Biochemist: Which surface of the target, a bacterial 2OG-Fe(II) oxygenase, does this antibody Fv cover?

Structural biologist: A strand near the N-terminus with its flanking loops, one face of a helix, and a small patch later in the chain. Every structure and outcome here comes from computation, and none is a laboratory measurement.

Biochemist: The target sequence, possibly just one domain, is: MVNVRQQWIMWSGQVSEDLIDAIIKEAGPTKNAETFNSQEEVRSSQVAWLTRVPWVLDMLYHYVDFANQAAFKANIYKKADIQYTEYHAEQKGHYGLHHDIDWNRNDGFDRKLSVTIQLSDPSDYEGGLFEFTEVESPEKDACKAKGTVLVFPSYLTHKVNPVTKGTRKSLVAWFEGPKWV

The starting Fv is: VH: QVQLLESGGKLVKPGGSLRLSCAASGFTFDDYFMIWIRQAPGKGLEWISYISLDGSSTIYADSLMGRFTISRDNAKNSLYLQMNSLRTEDTAVYYCARAEVLIRGGVALPLLLDHWGQGTLVTVSS VL: DIVMTQSPLSLPVTPGEPASISCRSSQSLLNYAGYNILEWYLQKPGQSPQLLIYLASNRASGVPDRFSGSGSGTDFTLKISRVEAEDAGVYYCMQQFFKPGTFGGGTKVEIK

The two are predicted to dock like this:
């Protein structure tokens, strides 16, 4: 039937191998991800922050700006936290159901649009699938393809299923704007 | 009724600079991505540069080596290409084209170049 | 960069007869969602290019039924079932799966 609103925008396999290698090199060593209560049941992953790397912000903003202007029309700034993430099977790497907005934030900003880039070849891991709950998830093979970019509103609930073999690598960023209205 | 009109093409010497303009009418300019494409005499088409709706994102062909800058002024319905350090191989007809966004089932697909201007000739010669 | 190879370079055609133009990409243009990211453009003599076909097989608005696109992956074909005088010009394929987008070298269709 008729779909009148895009819930997410995806570029399947878009980001080149050279650019992926540059992102991973920029990230360097990773550390365990931190959560409010540090519970492994909510999230188990290795992370490195790229928030202060301007060329990474510029590259991500290209996709986020496109998706926003073509579909979401959210009020956003060119301002984001940027994280490189590894999900290792040895740690049962995952991220349980969550959304990316802190509704209790009081500094005048909200996260508006989230972006992920799939950085690992699908053959390098098993499990680790990204899924939405409130909306139809992207087609699995397209979503897993190396270089796939996915942009979605930060309020959508999503997860990363446990990695059962190997390592899944991703880049994620949370673009901010004024509070949601 | 959609119209794109390029201007500014002329003869310049190697190493010179030139600014091309593309005036848009008959559609809502801010709703379209814009692209520059060139065609050397007797040759095929070459993609040059792309600019997003509000001008915040730009992409260039690697062959330009940072010598060209794309920009737009949505208040004036105008697209621009600033060309510096011109070389004889930059001799071409330069076209502007508007790009229609195509998204199906959430998948971003190619930008369709559904309307092109008439082109403006740039000649780089001693 | 992705190389787009067209054949033939020149195609003389008698009015009313079919024409067929081939385009080959150095890498597959079939994305993981099942779309072939391949377009066809026509540049008539003295004119700017115009969009004919997108996603390998979809006709652009106003393009006559005699034009059809086919193919998948690396090999694509544009067919004109009955060539008319107004179909003369240079035909270009273009890929936009990989950045930067790249055009084929062109096929000049001449009416005999």
């Amino acid at each position: 039937m008729v779909n009148v609103r895009q819930q997410w925008i995806m570029w399947s396999g878009q980001v080149s191998e050279d650019l992926i290698d540059a992102i991973i090199k920029e990230a360097g060593p990773t550390k365990n991800a931190e959560t409010f209560n540090s519970q492994e049941e909510v999230r188990s992953s290795q992370v490195a922050w790229l928030t202060r790397v301007p060329w990474v912000l510029d590259m991500l903003y290209h996709y986020v700006d496109f998706a926003n202007q073509a579909a979401f029309k959210a009020n956003i700034y060119k301002k984001a936290d940027i994280q490189y993430t590894e999900y290792h099977a040895e740690q049962k790497g995952h991220y349980g159901l969550h959304h990316d907005i802190d509704w209790n934030r009081n500094d005048g900003f909200d996260r508006k649009l989230s972006v992920t880039i799939q950085l690992s070849d699908p053959s390098d891991y098993e499990g680790g699938l990204f899924e939405f709950t409130e909306v139809e998830s992207p087609e699995k093979d397209a979503c897993k393809a190396k270089g796939t970019v996915l942009v979605f509103p930060s309020y959508l609930t999503h997860k990363v299923n446990p990695v059962t073999k190997g390592t899944r690598k991703s880049l994620v960023a949370w673009f901010e704007g004024p509070k949601w209205v | 009724q959609v119209q794109l009109l390029e201007s500014g093409g002329k003869l310049v010497k190697p190493g010179g600079s030139l600014r091309l303009s593309c005036a848009a009418s008959g559609f809502t300019f801010d709703d379209y991505f814009m692209i520059w494409i060139r065609q050397a005499p007797g040759k095929g088409l070459e993609w040059i540069s792309y600019i997003s709706l509000d001008g915040s994102s730009t992409i260039y062909a690697d062959s330009l080596m940072g010598r060209f800058t794309i920009s737009r002024d949505n208040a004036k319905n105008s697209l621009y290409l600033q060309m510096n350090s011109l070389r004889t191989e930059d001799t071409a007809v330069y076209y502007c084209a508007r790009a229609e966004v195509l998204i199906r089932g959430g998948v971003a697909l190619p930008l369709l170049l559904d309307h092109w201007g008439q082109g403006t000739l740039v000649t780089v010669s001693s | 960069d992705i190389v787009m190879t067209q054949s033939p370079l020149s195609l003389p055609v008698t009015p009313g007869e079919p024409a067929s133009i081939s385009c080959r990409s150095s890498q597959s243009l079939l994305n993981y969602a099942g779309y072939n990211i391949l377009e066809w453009y026509l540049q008539k003599p003295g004119q700017s290019p115009q969009l004919l076909i997108y996603l390998a097989s979809n006709r652009a608005s106003g393009v006559p039924d005699r034009f059809s696109g086919s193919g998948s992956g690396t090999d694509f074909t544009l067919k004109i079932s009955r060539v008319e005088a107004e179909d003369a010009g240079v035909y270009y394929c273009m890929q936009q799966f990989f950045k930067p987008g790249t055009f084929g070298g062109g096929t000049k269709v001449e009416i005999k």

Structural biologist: H: and L: mark the heavy and light chains, each numbered sequentially, and residues without a prefix belong to the target. CDR-H3 runs along the strand at M10 and W11. CDR-H2 faces the helix at H62, D65 and Q69, while H:F33, H:V101 and H:L111 gather around F66. CDR-L1 reaches the patch around A145. Each round is compared with the parent, the best design so far.

Biochemist: Is H:V107E likely to strengthen binding?

Structural biologist: Yes, it is predicted to, and it becomes the parent. The valine in CDR-H3 only grazes M10. Glutamate lies against W11 and S12 and hydrogen-bonds to both the backbone and side chain of S12. Its length probably brings the carboxylate to polar groups that valine cannot use.

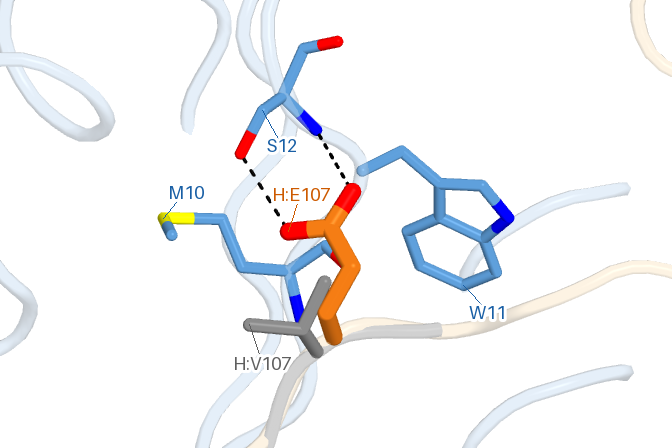
H:V107E beside M10, W11 and S12, with the old side chain gray, the new one orange and target residues blue. Each close-up shows one of several predicted models, with close polar atoms joined by dashes; some don't hold up in repeat predictions, and the text doesn't count them.

Biochemist: Would H:L53S be preferred over the parent for engaging the target?

Structural biologist: No, they are predicted to bind about equally, so the parent stays. This CDR-H2 position still touches Q69 but loses its backbone hydrogen bond there. Meanwhile H:F33 and H:D54 settle against Q69, and H:S57 bonds to D65, which may compensate.

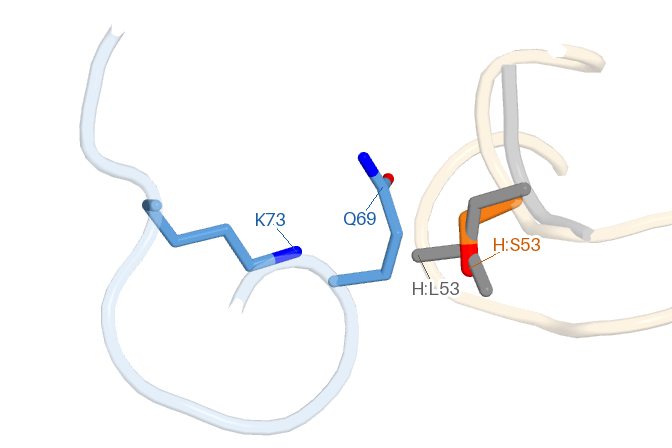
H:L53S with target residues Q69 and K73.

Biochemist: Tell me whether H:A108F gains or loses affinity.

Structural biologist: It loses predicted affinity and is dropped. Like alanine, phenylalanine keeps the backbone pairing with M10 and the contact with W11. But H:V101 and H:L111 come off F66, and H:E107 comes off W11, although H:Y50 gains contact with F66. I infer that the ring is too bulky and displaces its CDR-H3 neighbours.

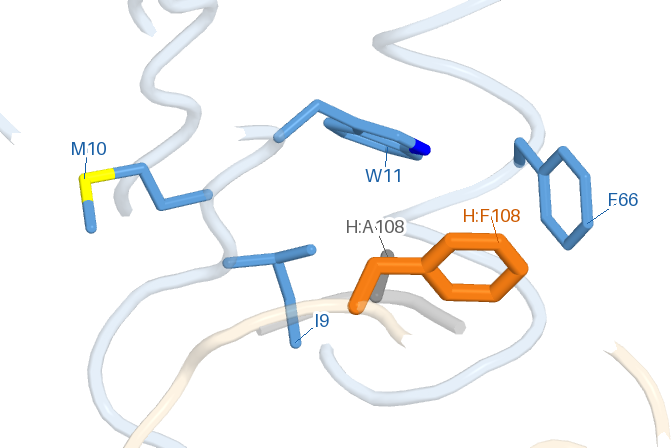
H:A108F among I9, M10, W11 and F66.

Biochemist: True or false: with L:Y32H, the Fv no longer binds as well as the parent.

Structural biologist: False; modelled binding is about the same, and we stay with the parent. The CDR-L1 tyrosine rests against S12 and A145. Histidine does likewise and adds G13, while the backbone of L:F97 bonds to Q14. One ring seems to serve much like the other.

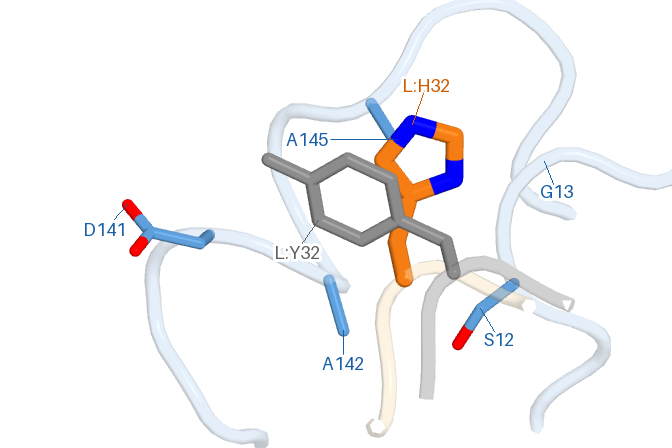
L:Y32H near S12, G13, A142 and A145.

Biochemist: H:F33V: keep or toss, binding-wise?

Structural biologist: Toss; predicted binding worsens. The CDR-H1 phenylalanine meets F66, whereas valine makes no lasting target contact, and H:L111 loses F66 too. H:S56 trades its bond to Q69 for one to Y61, and L:F97 engages G13 and Q14, but that is not enough. Valine is probably too short to complete the hydrophobic cluster around F66.

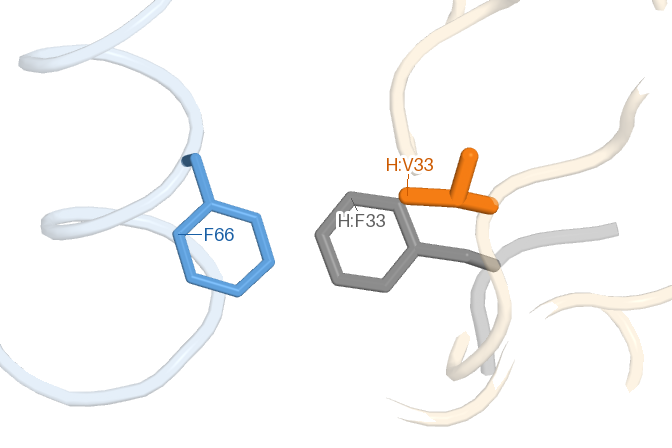
H:F33V opposite F66.

Biochemist: Is H:E107D likely to improve binding?

Structural biologist: No, it is predicted to weaken it greatly, so glutamate stays. Aspartate only brushes M10, giving up the W11 contact and the hydrogen bonds to S12. The charge is identical and the side chain just one methylene shorter, so reach appears to be what matters. L:F97 again bonds to Q14, without rescuing the design.

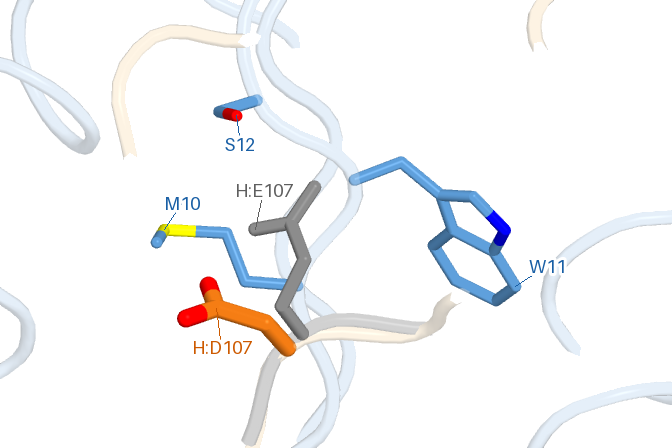
H:E107D alongside M10, W11 and S12.

Biochemist: Would L:Y32G be preferred over the parent?

Structural biologist: Yes, it is expected to bind better and is the new parent. The ring's contacts with S12 and A145 give way to a hydrogen bond between the glycine and S12 backbones. L:F97 engages G13 and Q14, and H:S56 bonds to Y61. Since histidine changes little, removing the ring altogether may be what lets the loop approach the strand.

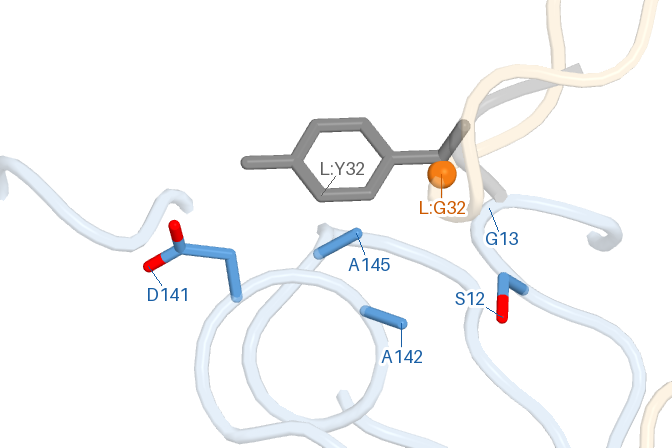
L:Y32G with S12, G13, A142 and A145.

Biochemist: Does H:L53A+H:E107D+L:G32Y gain or lose affinity?

Structural biologist: It loses a great deal of predicted affinity and is discarded. H:D107 gives up W11 and S12. L:Y32 touches S12, A142 and A145 but lacks the backbone bond, and L:F97 no longer rests on G13 and Q14. H:A53 loses its bond to Q69, while H:F33 and H:S57 gain helix contacts. Earlier rounds implicate both the aspartate and the tyrosine; alanine's share is unknown.

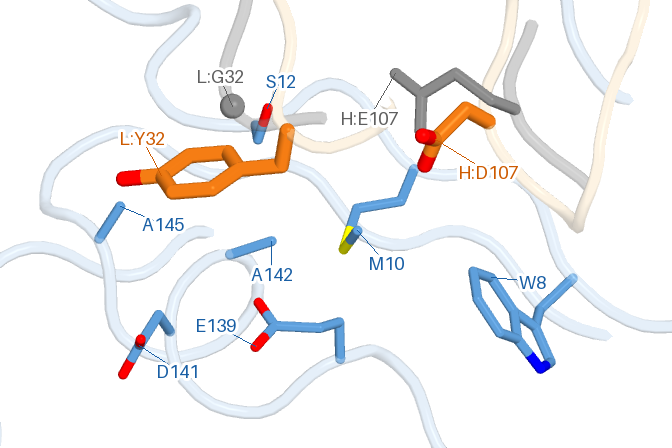
L:G32Y and H:E107D near M10, S12, A142 and A145, with the old binder laid onto the new pose.

Biochemist: True or false: H:S56F+H:I59S binds less well than the parent.

Structural biologist: True in the prediction, so the parent stands. In CDR-H2, H:S56 hydrogen-bonds to Y61, D65 and Q69, whereas phenylalanine only leans on Y61. H:S59 loses the isoleucine's contact with H62, and H:S52 loses its bond to D65. A large nonpolar ring may suit this polar stretch poorly, but either mutation could be responsible.

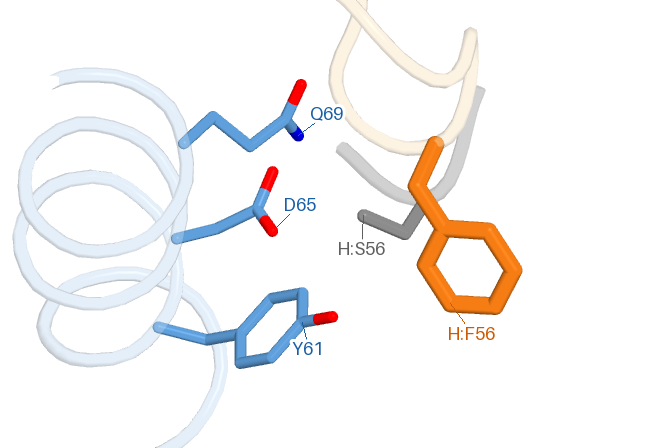
H:S56F facing Y61, D65 and Q69.

Biochemist: Keep or toss H:S56A+L:N31V+L:F97W?

Structural biologist: Toss; computed binding is much worse. H:A56 touches Y61 without serine's hydrogen bonds, and H:S52 and H:S57 lose their contacts with D65. L:V31, like asparagine, only skims S12. In CDR-L3, L:W97 contacts W11 and Q14 but gives up G13 and the backbone bond to Q14, and L:G32 loses its bond to S12. Both helix and strand contacts suffer, and no single mutation can be blamed.

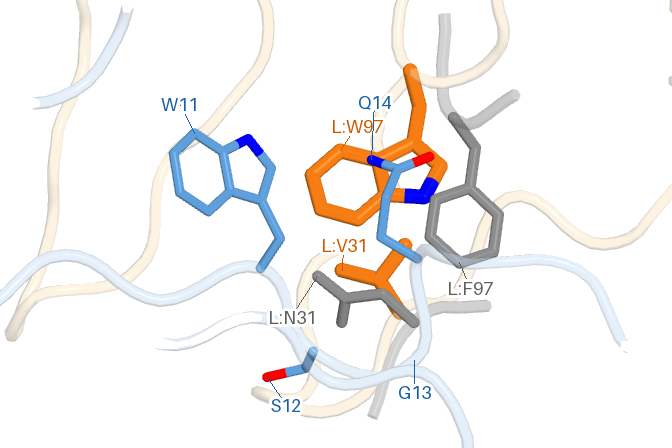
L:F97W and L:N31V by W11, S12, G13 and Q14.

Biochemist: Is H:G106I likely to tighten binding?

Structural biologist: No, predicted binding is far worse, and it is rejected. The CDR-H3 glycine pairs its backbone with that of M10. With isoleucine, the Fv cannot be placed reliably on the target, so I cannot describe new contacts. A branched side chain may not fit, or the loop may need a backbone shape that favors glycine.

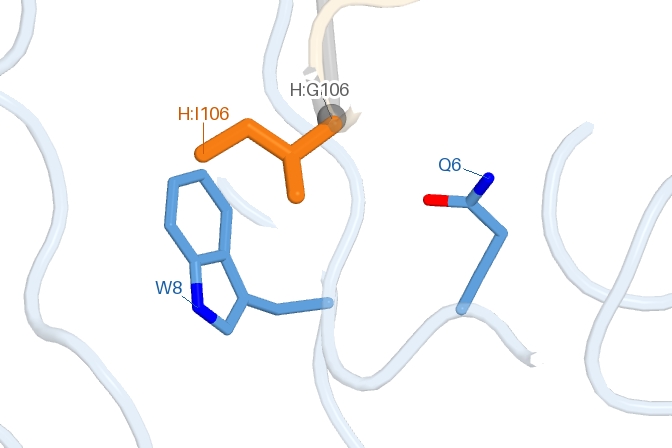
H:G106I with target residues Q6 and W8.

Biochemist: Would H:S52T+H:L53A+H:S56G be preferred over the parent?

Structural biologist: No, neither is predicted to have the edge, so the parent remains. H:T52 keeps the bond to D65 but merely touches Q69. H:A53 and H:G56 lose their hydrogen bonds and hardly meet the helix. In exchange, H:F33 and H:D54 contact Q69, and the H:S57 backbone bonds to D65. CDR-H2 seems able to hold this helix in several ways, and the H:S56 hydroxyl is apparently replaceable.

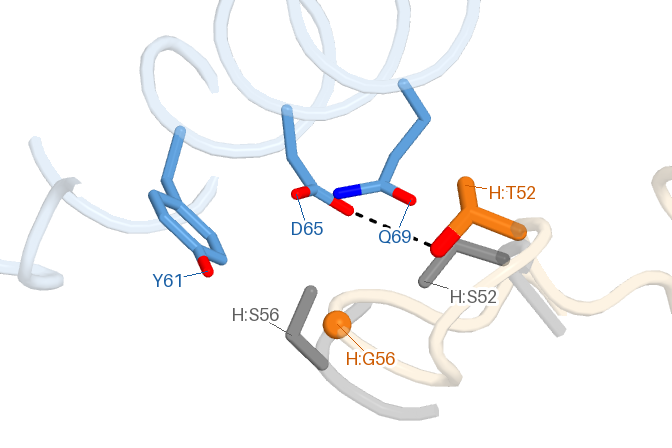
H:S56G and H:S52T against Y61, D65 and Q69.

Biochemist: Tell me whether H:S52G+H:L53Q gains or loses affinity.

Structural biologist: It gains predicted affinity and takes over as parent. H:Q53 keeps the backbone bond to Q69 and adds a hydrogen bond to K73, which leucine's side chain cannot make. H:G52 gives up serine's bonds to D65 and Q69, and H:S56 loses those to Y61 and Q69. However, H:F33 now meets Q69 and A70, H:Y50 meets F66, and H:D54 is no longer close to the like-charged D65. The loop may sit better on the helix, though the credit belongs to the pair.

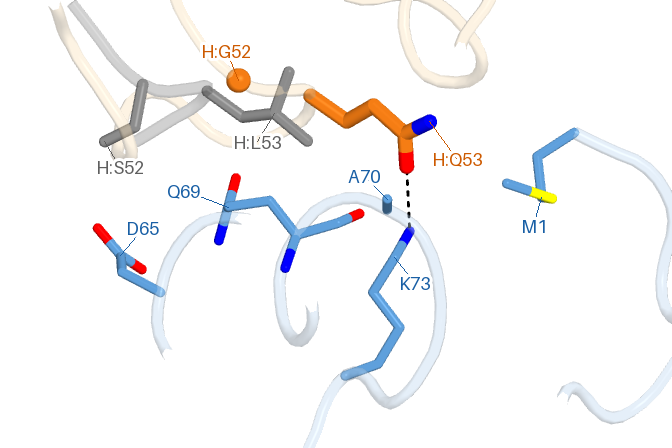
H:L53Q and H:S52G with D65, Q69, A70 and K73.

Biochemist: True or false: with H:S56G+H:P110T+L:I37L, the Fv no longer binds as well as the parent.

Structural biologist: False; it is modelled to bind better and becomes the parent. H:S56 bonds to D65 and touches Q69, whereas H:G56 bonds to Q69 through its backbone. H:G55 does so too, and H:D54 forms a salt bridge with K73. Glycine may let the turn wrap more closely around Q69. H:110 in CDR-H3 and L:37 in CDR-L1 make no persistent target contact before or after, but they could contribute by shaping their loops.

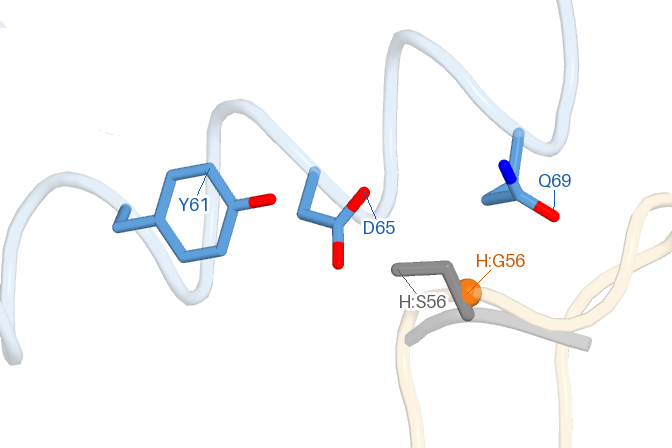
H:S56G near Y61, D65 and Q69.

Biochemist: L:F98V: keep or toss?

Structural biologist: Either, as predicted binding is about the same, so we retain the parent. This CDR-L3 phenylalanine only grazes Q14, and valine has no stable contact, so there is probably little to lose.

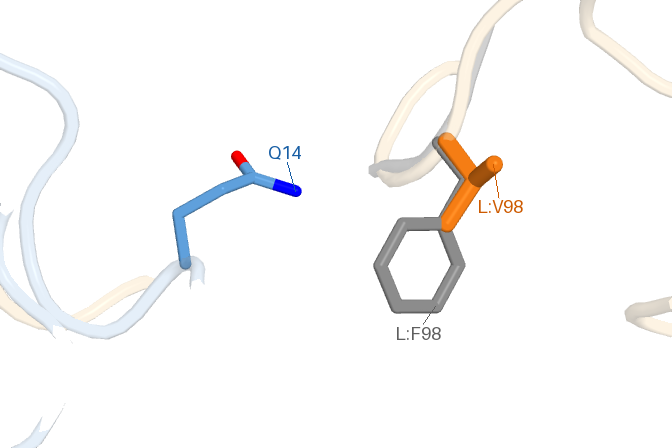
L:F98V next to Q14.

Biochemist: Which design is best overall?

Structural biologist: The one carrying H:S52G+H:L53Q+H:S56G+H:V107E+H:P110T+L:Y32G+L:I37L. It is predicted to bind far better than the start, and its interface is modelled with confidence.

Its sequence is: VH: QVQLLESGGKLVKPGGSLRLSCAASGFTFDDYFMIWIRQAPGKGLEWISYIGQDGGSTIYADSLMGRFTISRDNAKNSLYLQMNSLRTEDTAVYYCARAEVLIRGGEALTLLLDHWGQGTLVTVSS VL: DIVMTQSPLSLPVTPGEPASISCRSSQSLLNGAGYNLLEWYLQKPGQSPQLLIYLASNRASGVPDRFSGSGSGTDFTLKISRVEAEDAGVYYCMQQFFKPGTFGGGTKVEIK

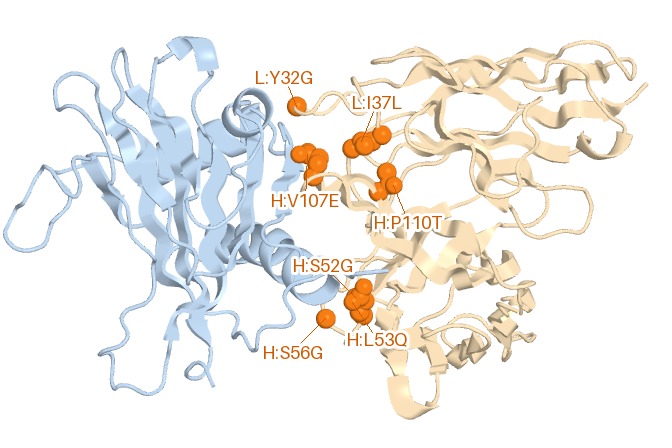
The whole final complex, with the target pale blue, the binder pale orange and side chains that differ from the start as orange spheres.

Biochemist: So what does this target want from a binder?

Structural biologist: Along the strand, the predictions favor close backbone contact: glycine at H:106 and a small alanine at H:108 pairing with M10, and glycine at L:32 pairing with S12. H:107 needs glutamate's reach to W11 and S12. H:I103 covers Q6 and I9, and L:F97 meets Q14.

On the helix, they favor a hydrophobic cluster around F66, with an aromatic H:F33 joined by H:Y50, H:V101 and H:L111, and with H:I59 against H62. A glycine-rich CDR-H2 offers its backbone to Q69, while polar H:Q53 and acidic H:D54 engage K73.

They argue against bulk at H:106 or H:108, a ring at L:32, and shorter side chains at H:33 or H:107. Larger residues at H:56 and L:97 are also suspect, though they appear only alongside other mutations.